# A nanobody against the helical face of LpoB

The target is the bacterial penicillin-binding protein activator LpoB: MKKILTLTMLFALASCGGFQAERVSGDTSDEKSLEITDAWVTRDTENSVETVIQKMKQHKGFKNYLLKLGRRPKVFVAEFSNQTAEPYFPSDDISDEFLTQLSESGEYILIDASAREALLKEIQYQNDGMVSPAEAKKIGNAAGADIMIFGNVRMQPRSRSGKTLKEYTMNIRMTDISRGVEVMRTRTRVNKYSEKSKVGW

The starting binder is a nanobody: QVQLVESGGGLVQAEGSLRLSCLVSGDTFSGKALGWYRQAPGKQREFVARITTKGTKSYADSVRGRFTISKDNSKKTLYLQMGSLQPEDTAVYYCRLSDRGSYWGQGTQVTVSS

The two are predicted to dock like this:
Amino acid sequence: MKKILTLTMLFALASCGGFQAERVSGDTSDEKSLEITDAWVTRDTENSVETVIQKMKQHKGFKNYLLKLGRRPKVFVAEFSNQTAEPYFPSDDISDEFLTQLSESGEYILIDASAREALLKEIQYQNDGMVSPAEAKKIGNAAGADIMIFGNVRMQPRSRSGKTLKEYTMNIRMTDISRGVEVMRTRTRVNKYSEKSKVGW
Amino acid sequence: QVQLVESGGGLVQAEGSLRLSCLVSGDTFSGKALGWYRQAPGKQREFVARITTKGTKSYADSVRGRFTISKDNSKKTLYLQMGSLQPEDTAVYYCRLSDRGSYWGQGTQVTVSS
């Protein structure tokens, strides 16, 4: 990845040249970072969770659900699944950030932390880290929740115009516990360039 | 390696005040997300306050208006000013620094007597 490098002349210096790390948006909800790094960092977590929550709030299915419910929903947030090829990808931090931003909004009632921890151990996740309607209904009823939110993060490497990038996609879905049906799903993307631009490396 | 050392805890009477400090040593301080968490006996660790990577401050509802988070980049220190303390605030308070993952301090005990 190379973005506005004064190093455009470096092809003469670096026989093993490469790309500079750069964050580039992949869709309208993605965010561009000015930091020079190819790894997922806390700012990516903060921004992607913020974007996904905004898309959730604007979703017509969720708006209709809230109108019918007529009160603040009691929400169970499952652990986000790491579906990337990166075993140390910080999906726990994504779950924590999601809970934190929901709490800060004042629009939701979160399940008690101790009860959530106990019930998280009982969830039977699908292979993609999502939760079936039947399982969501079981866990959500045990938690006394109105809705369950769950999701995953995937990553795909892509090559384009001589650059290699990591395309991360954060997916979320929401299930109405009382009816056992999907209320909404949405996603956001974060693109990170693989940096290989080196001078003398 | 990044290390976090909390200080400033202790015993205080209800309605009292304390200021917690968290000294960050190691590589870098600026541009990180920083926060305070607490764990009362028999309970899970819970969020108290944070400064996001963008500098935005946020607080748990239970402490909003009573606690103030701040930092001093030159001293690499995160602060929590705690006012109007109540017995429910009794806990071990942990400092957190987050970048690619989380770093935690060992905690400092705060005990609020009635």

The site is mostly helical and strongly acidic. The binder's CDR2 lies against target Glu46, Glu50, Glu97 and Glu104, while CDR3 meets target Thr42, Asp93 and Asp96. Numbering runs sequentially along each chain, without an antibody scheme.

None of these binders has been made or tested, and all structures and binding effects are computed. Each trial mutates the parent, meaning the best design so far. Mutated residues are always the binder's, and the residues they contact are the target's.

## CDR2 and CDR3 around target Thr42 and Glu46

Trial 1 makes Thr53→Gln and Arg100→Trp. Thr53 hydrogen-bonds to target Arg43 and Glu46, while Arg100 only brushes the stretch around Trp40. The predicted outcome is a large decline in binding. No reliable pose emerges, perhaps because the longer glutamine cannot reproduce threonine's close fit.

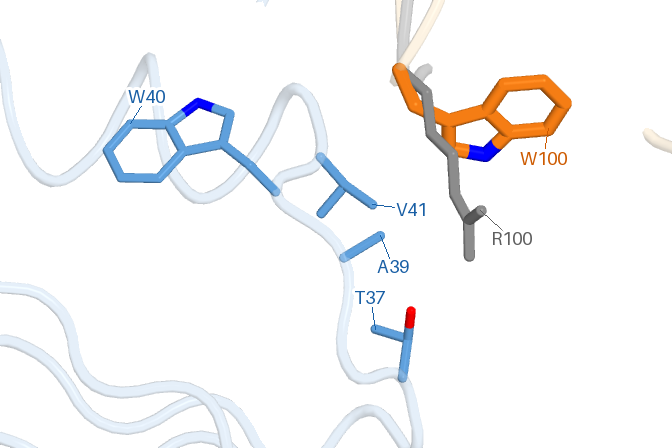
Arg100→Trp laid onto the parent's pose near target Thr37, Ala39, Trp40 and Val41, with the old side chain gray, the new one orange and target residues blue. Dashes in these pictures mark polar contacts in a single prediction; the text goes by what most predictions agree on, which may be fewer bonds.

Trial 2 pairs Thr52→Ser with Ser98→Phe. Thr52 rests against target Glu46, and Ser98 hydrogen-bonds to Thr42. The computed call is strongly unfavorable. The binder's placement becomes uncertain, and trading a hydroxyl for a bulky ring is one plausible cause.

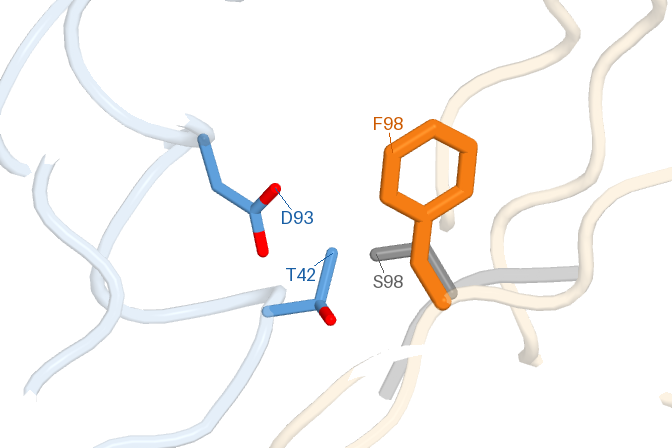
Ser98→Phe with target Thr42 and Asp93.

Trial 3 combines Thr52→Pro, at the same Glu46 contact, with Arg96→Tyr. Arg96 forms salt bridges to target Asp93 and Asp96. The prediction flags a large affinity loss, with no dependable pose. Tyrosine cannot balance those acids, and proline may distort CDR2.

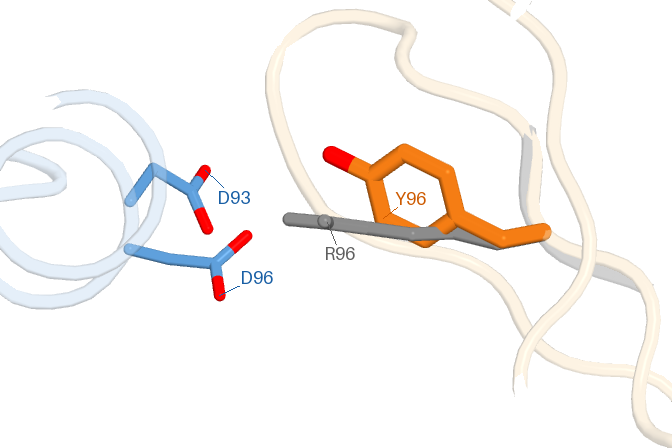
Arg96→Tyr laid onto the parent's pose beside target Asp93 and Asp96.

Trial 4 introduces Ser98→Glu and Arg100→Tyr, replacing a hydrogen-bond partner of target Thr42 and a peripheral arginine. This sharply lowers predicted affinity, and the complex is poorly defined. Both mutations make CDR3 more negative, which probably suits this acidic surface badly.

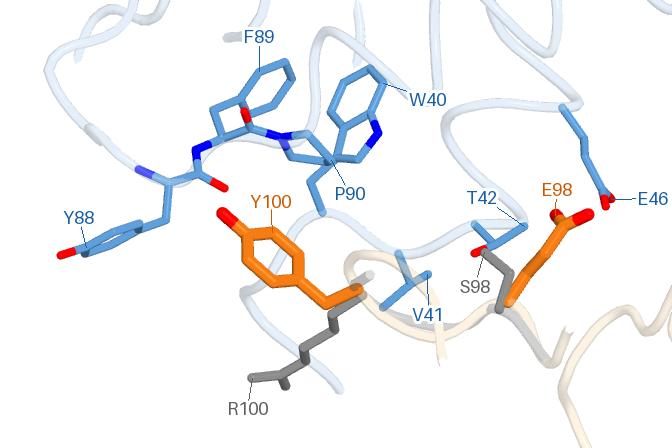
Arg100→Tyr and Ser98→Glu laid onto the parent's pose near target Trp40, Thr42, Glu46 and Pro90.

Trial 5 makes Ala33→Ser and Thr52→Asn. Ala33, in CDR1, grazes target Thr42 and Glu46, while Thr52 leans on Glu46. The predicted outcome is an improvement, and this design becomes the parent. Ser33 now hydrogen-bonds to Glu46, and Asn52 keeps the packing contact. A small donor beside a carboxylate likely helps, though neither mutation is tried alone.

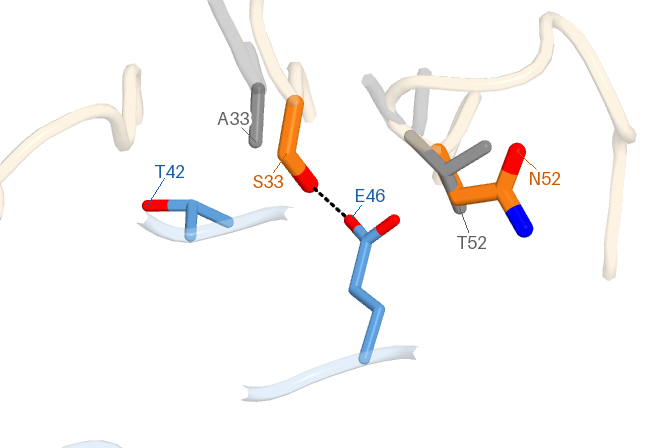
Ala33→Ser and Thr52→Asn with target Thr42 and Glu46.

Trial 6 tries Ser33→Gly and Asp99→Glu. Ser33 bonds to target Glu46, and Asp99 makes a backbone-to-backbone hydrogen bond with Thr42. The computed call is unfavorable, and the pose is uncertain. Glycine has no hydroxyl to offer, and the longer acid may disturb CDR3.

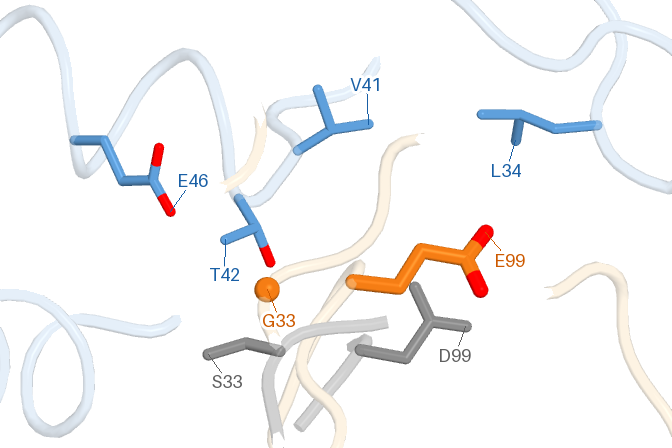
Asp99→Glu and Ser33→Gly with target Leu34, Val41, Thr42 and Glu46.

Trial 7 combines Thr53→Asn, Asp99→Ile and Arg100→Asn. The old residues respectively bond to target Arg43 and Glu46, bond to Thr42, and skim Trp40. The prediction flags a large affinity loss. No clear binding mode remains, possibly because both loops' holds near Thr42 change at once.

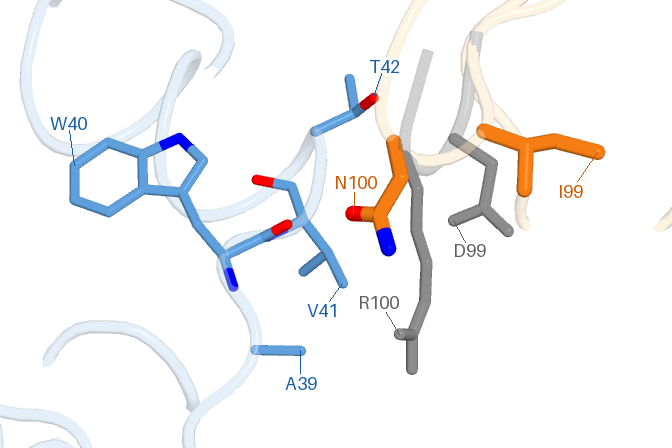
Arg100→Asn and Asp99→Ile laid onto the parent's pose beside target Ala39, Trp40, Val41 and Thr42.

## The acidic patch around target Glu97

Trial 8 introduces Arg50→Leu and Thr53→Glu. Arg50 bridges target Glu46, Glu97 and Glu104, and Thr53 bonds to Arg43 and Glu46. Predicted affinity falls steeply, leaving no trustworthy pose. Removing a positive charge while adding a negative one probably sets the binder against these glutamates.

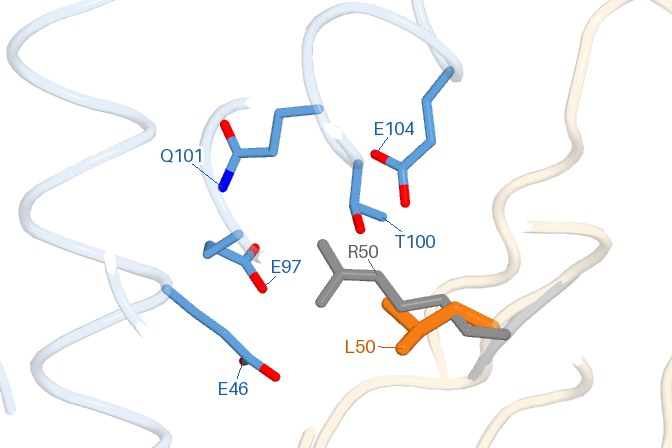
Arg50→Leu laid onto the parent's pose among target Glu46, Glu97, Thr100 and Glu104.

Trial 9 makes Ser58→Gly and Ser98→Arg. Ser58 hydrogen-bonds to target Glu104, and Ser98 to Thr42. The predicted outcome is a large improvement, giving a new parent. The pose shifts, and Arg98 lies against Thr42 while forming salt bridges to Asp93 and Glu97. Binder Arg96 loses its bridge to Asp93, and Gly58 only grazes Glu104. The added charge plausibly helps, but glycine may also give the binder room to settle.

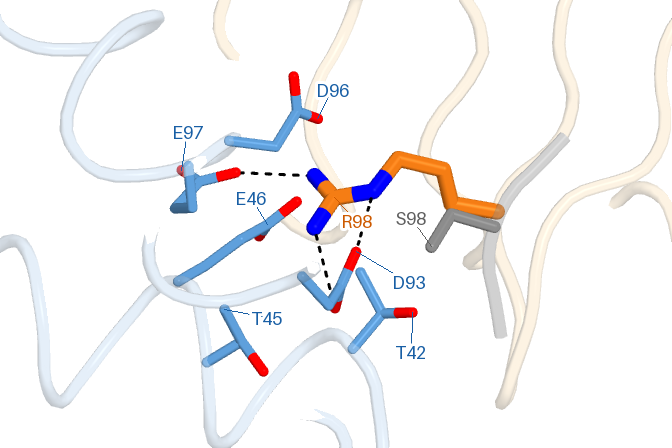
Ser98→Arg with target Thr42, Glu46, Asp93, Asp96 and Glu97.

Trial 10 combines Arg50→Ala, Thr53→Tyr and Lys54→Tyr. Arg50 pairs with its glutamate cluster, Thr53 bonds to target Arg43 and Glu46, and Lys54 bridges to Glu50. The computed call is strongly unfavorable, with the docking unresolved. CDR2 probably suffers from shedding positive charge while gaining bulky rings.

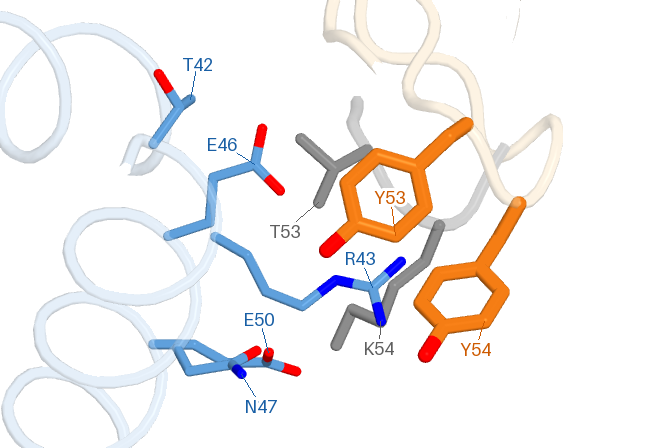
Thr53→Tyr and Lys54→Tyr laid onto the parent's pose near target Arg43, Glu46, Asn47 and Glu50.

Trial 11 tries Arg98→Tyr, Asp99→Trp and Arg100→Leu. Arg98 bridges target Asp93 and Glu97, Asp99 holds Thr42 through the backbone, and Arg100 skims Trp40. The prediction flags a large affinity loss. In a shifted pose, Trp99 and Leu100 settle against target Leu34, while Tyr98 makes only glancing contact. Binder Asn52 and Thr53 lose packing, although Ser33 bonds to Glu46 again. The new hydrophobic contacts seem a poor exchange for the polar ones.

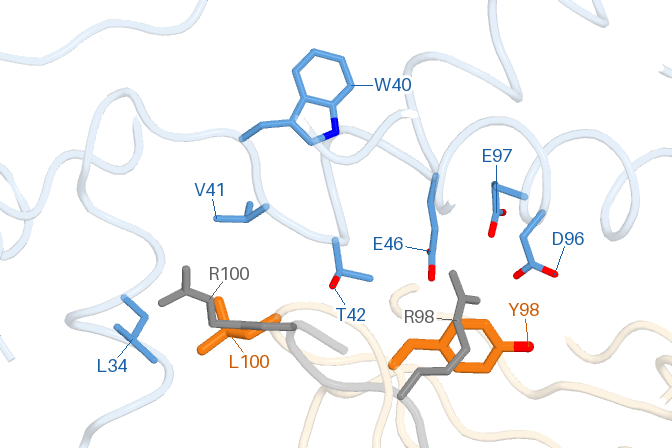
Arg100→Leu and Arg98→Tyr with target Leu34, Trp40, Thr42, Asp96 and Glu97.

Trial 12 introduces Arg50→Gly, Asn52→Leu and Tyr59→Val. Arg50 bridges target Glu46, Glu97 and Glu104, Asn52 rests on Glu46, and Tyr59 brushes Ser103 and Glu104. Predicted affinity drops sharply, and no convincing complex forms. The glutamates losing their counter-charge is the likeliest explanation.

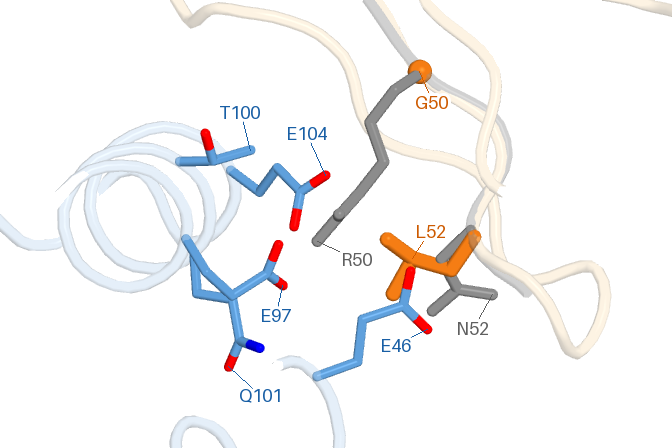
Arg50→Gly and Asn52→Leu laid onto the parent's pose near target Glu46, Glu97, Thr100 and Glu104.

## Target Asp96 and the edges of the site

Trial 13 makes Arg50→Tyr and Arg96→Asn, replacing the partners of the target's glutamate cluster and of Asp96. The predicted outcome is a large decline, without a settled pose. Both replacements can hydrogen-bond, which suggests that polarity alone is not enough here.

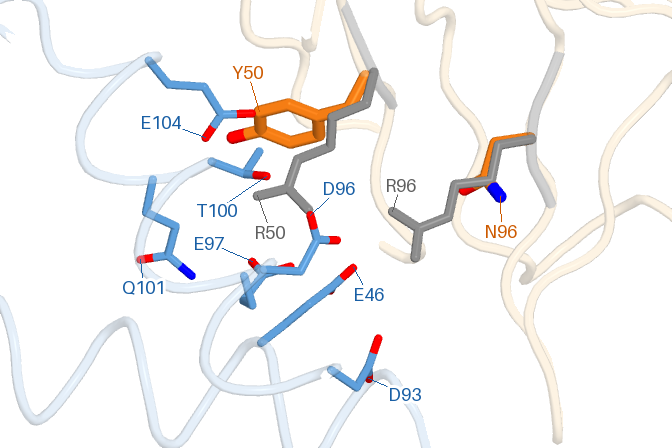
Arg50→Tyr and Arg96→Asn laid onto the parent's pose near target Glu46, Asp93, Asp96, Glu97 and Glu104.

Trial 14 combines Tyr59→Asn, Arg96→Lys and Arg98→Ser. Tyr59 skims target Ser103 and Glu104, Arg96 bridges to Asp96, and Arg98 bridges to Asp93 and Glu97. The computed call is favorable, and this becomes the parent.

The pose shifts again. Lys96 pairs with both Asp92 and Asp96, Ser98 hydrogen-bonds to Asp93, and Asn59 makes a backbone hydrogen bond with Ser103. Binder Ser33 regains Glu46, binder Tyr37 bonds to Asp96, and binder Gln44 leaves Ala113 and Ser114 for Lys121. Arg98 may be dispensable because binder Arg50 now covers both Asp93 and Glu97.

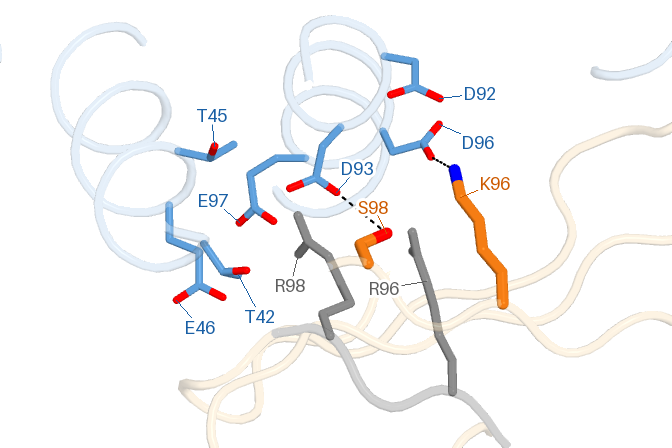
Arg98→Ser and Arg96→Lys with target Thr42, Asp92, Asp93, Asp96 and Glu97.

Trial 15 tries Thr53→Asn, Lys54→Arg and Ser102→Thr. Thr53 bonds to target Glu46, Lys54 engages Asn47 and Glu50, and Ser102 grazes Asp92. The prediction flags a large affinity loss. The binder adopts a different pose, with Asn53 bonded to Asn47, Arg54 still bridging to Glu50, and Thr102 brushing Thr42. Losing position 53's grip on Glu46 may matter most.

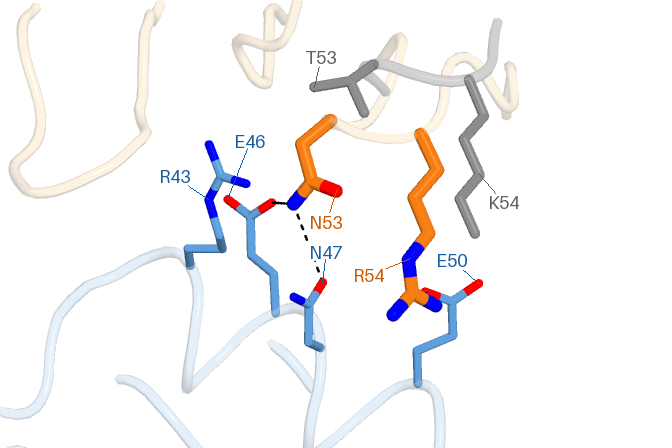
Lys54→Arg and Thr53→Asn with target Arg43, Glu46, Asn47 and Glu50, the old binder laid onto the new pose.

Trial 16 introduces Arg50→Gly, Thr53→Gln and Asp99→Glu. Arg50 bridges target Asp93 and Glu97 and bonds to Thr100, Thr53 holds Glu46, and Asp99 now only skims Thr42 and Pro90. This greatly lowers predicted affinity. The pose cannot be assigned, probably because CDR2's main anchors change together.

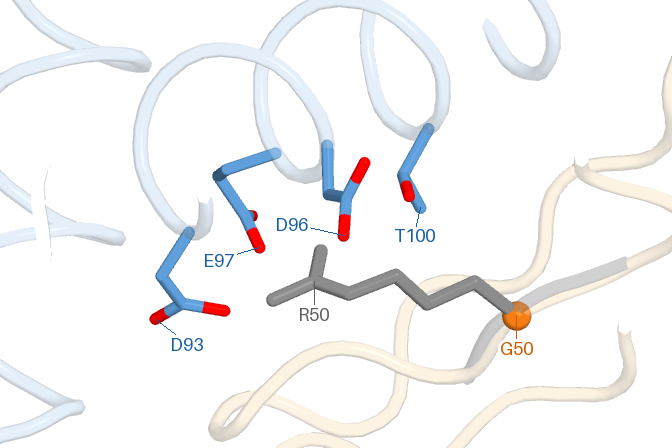
Arg50→Gly laid onto the parent's pose beside target Asp93, Asp96, Glu97 and Thr100.

Trial 17 makes Thr53→Ser and Ser98→Thr, where the old residues hydrogen-bond to target Glu46 and Asp93 respectively. The predicted outcome is a decline. Ser53 keeps the hydrogen bonds but loses the packing, while Thr98 rests against Asp93 and instead bonds to Thr42 through the backbone. Binder Asn52 and Lys54 gain some packing, but Lys54 also nears the like-charged target Arg43. Even the placement of a methyl group seems to matter.

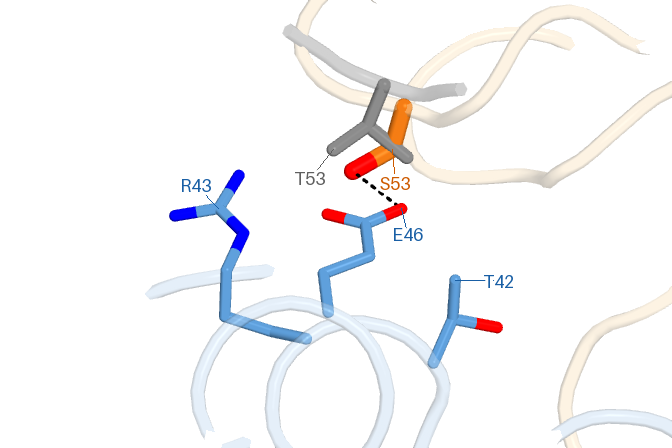
Thr53→Ser with target Thr42, Arg43 and Glu46.

Trial 18 pairs Gly58→Asp with Lys96→Pro. Gly58 lightly touches target Thr100 and Ser103, and Lys96 bridges Asp92 and Asp96. The computed call is strongly unfavorable, with no secure pose. Proline removes the charge and may strain CDR3, while aspartate could be repelled by target Glu104.

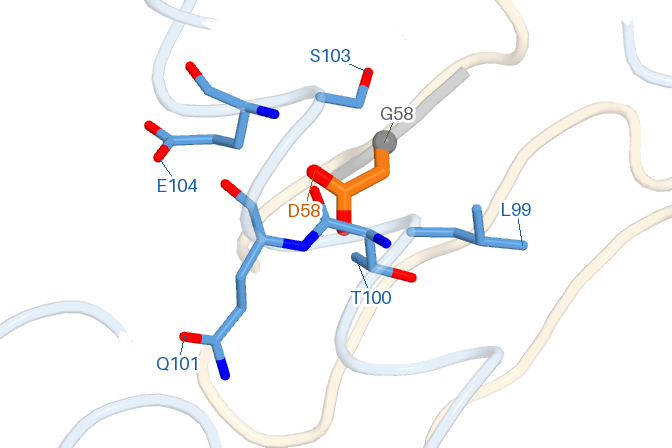
Gly58→Asp laid onto the parent's pose near target Leu99, Thr100, Ser103 and Glu104.

## The whole interface

The best design overall comes from trial 14: QVQLVESGGGLVQAEGSLRLSCLVSGDTFSGKSLGWYRQAPGKQREFVARINTKGTKGNADSVRGRFTISKDNSKKTLYLQMGSLQPEDTAVYYCKLSDRGSYWGQGTQVTVSS

It carries Ala33→Ser, Thr52→Asn, Ser58→Gly, Tyr59→Asn and Arg96→Lys, with position 98 back at serine. It is predicted to bind far better than the start, through a confidently modelled interface.

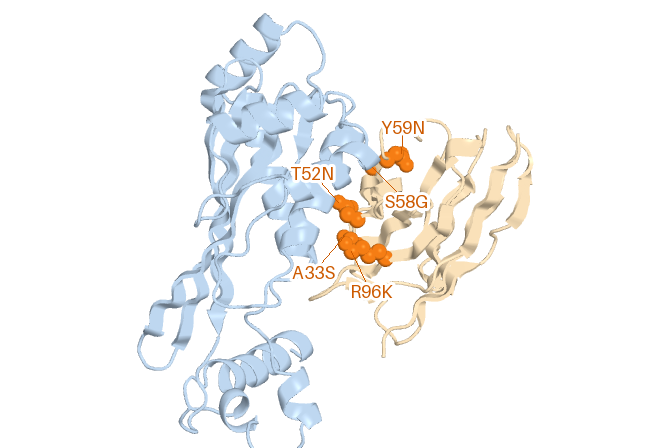
The final complex, with the target pale blue, the binder pale orange and side chains that differ from the start as orange spheres.

Mutations always arrive in groups, so lessons about single positions are inferences. The predictions favor positive charge facing the target's acids: binder Arg50 for Asp93 and Glu97, Lys54 for Glu50, and lysine or arginine at 96 for Asp96. Every variant with a neutral residue at one of these positions fares far worse.

Around target Glu46, the models prefer compact polar side chains: Ser33, Asn52 and especially Thr53, which offers both a hydroxyl and a methyl group. Position 98 accommodates serine or arginine, depending on the pose. Near target Ser103, the favored design has Gly58 and Asn59, while its framework residues Tyr37, Phe47 and Arg64 contact target Asp96, Leu99 and Ser103 respectively.

The predictions argue against adding acids, putting proline at 52 or 96, replacing Thr53, and filling these loops with aromatic or greasy side chains. They favor a binder that meets LpoB's carboxylates with well-placed positive charges and short hydrogen-bond donors.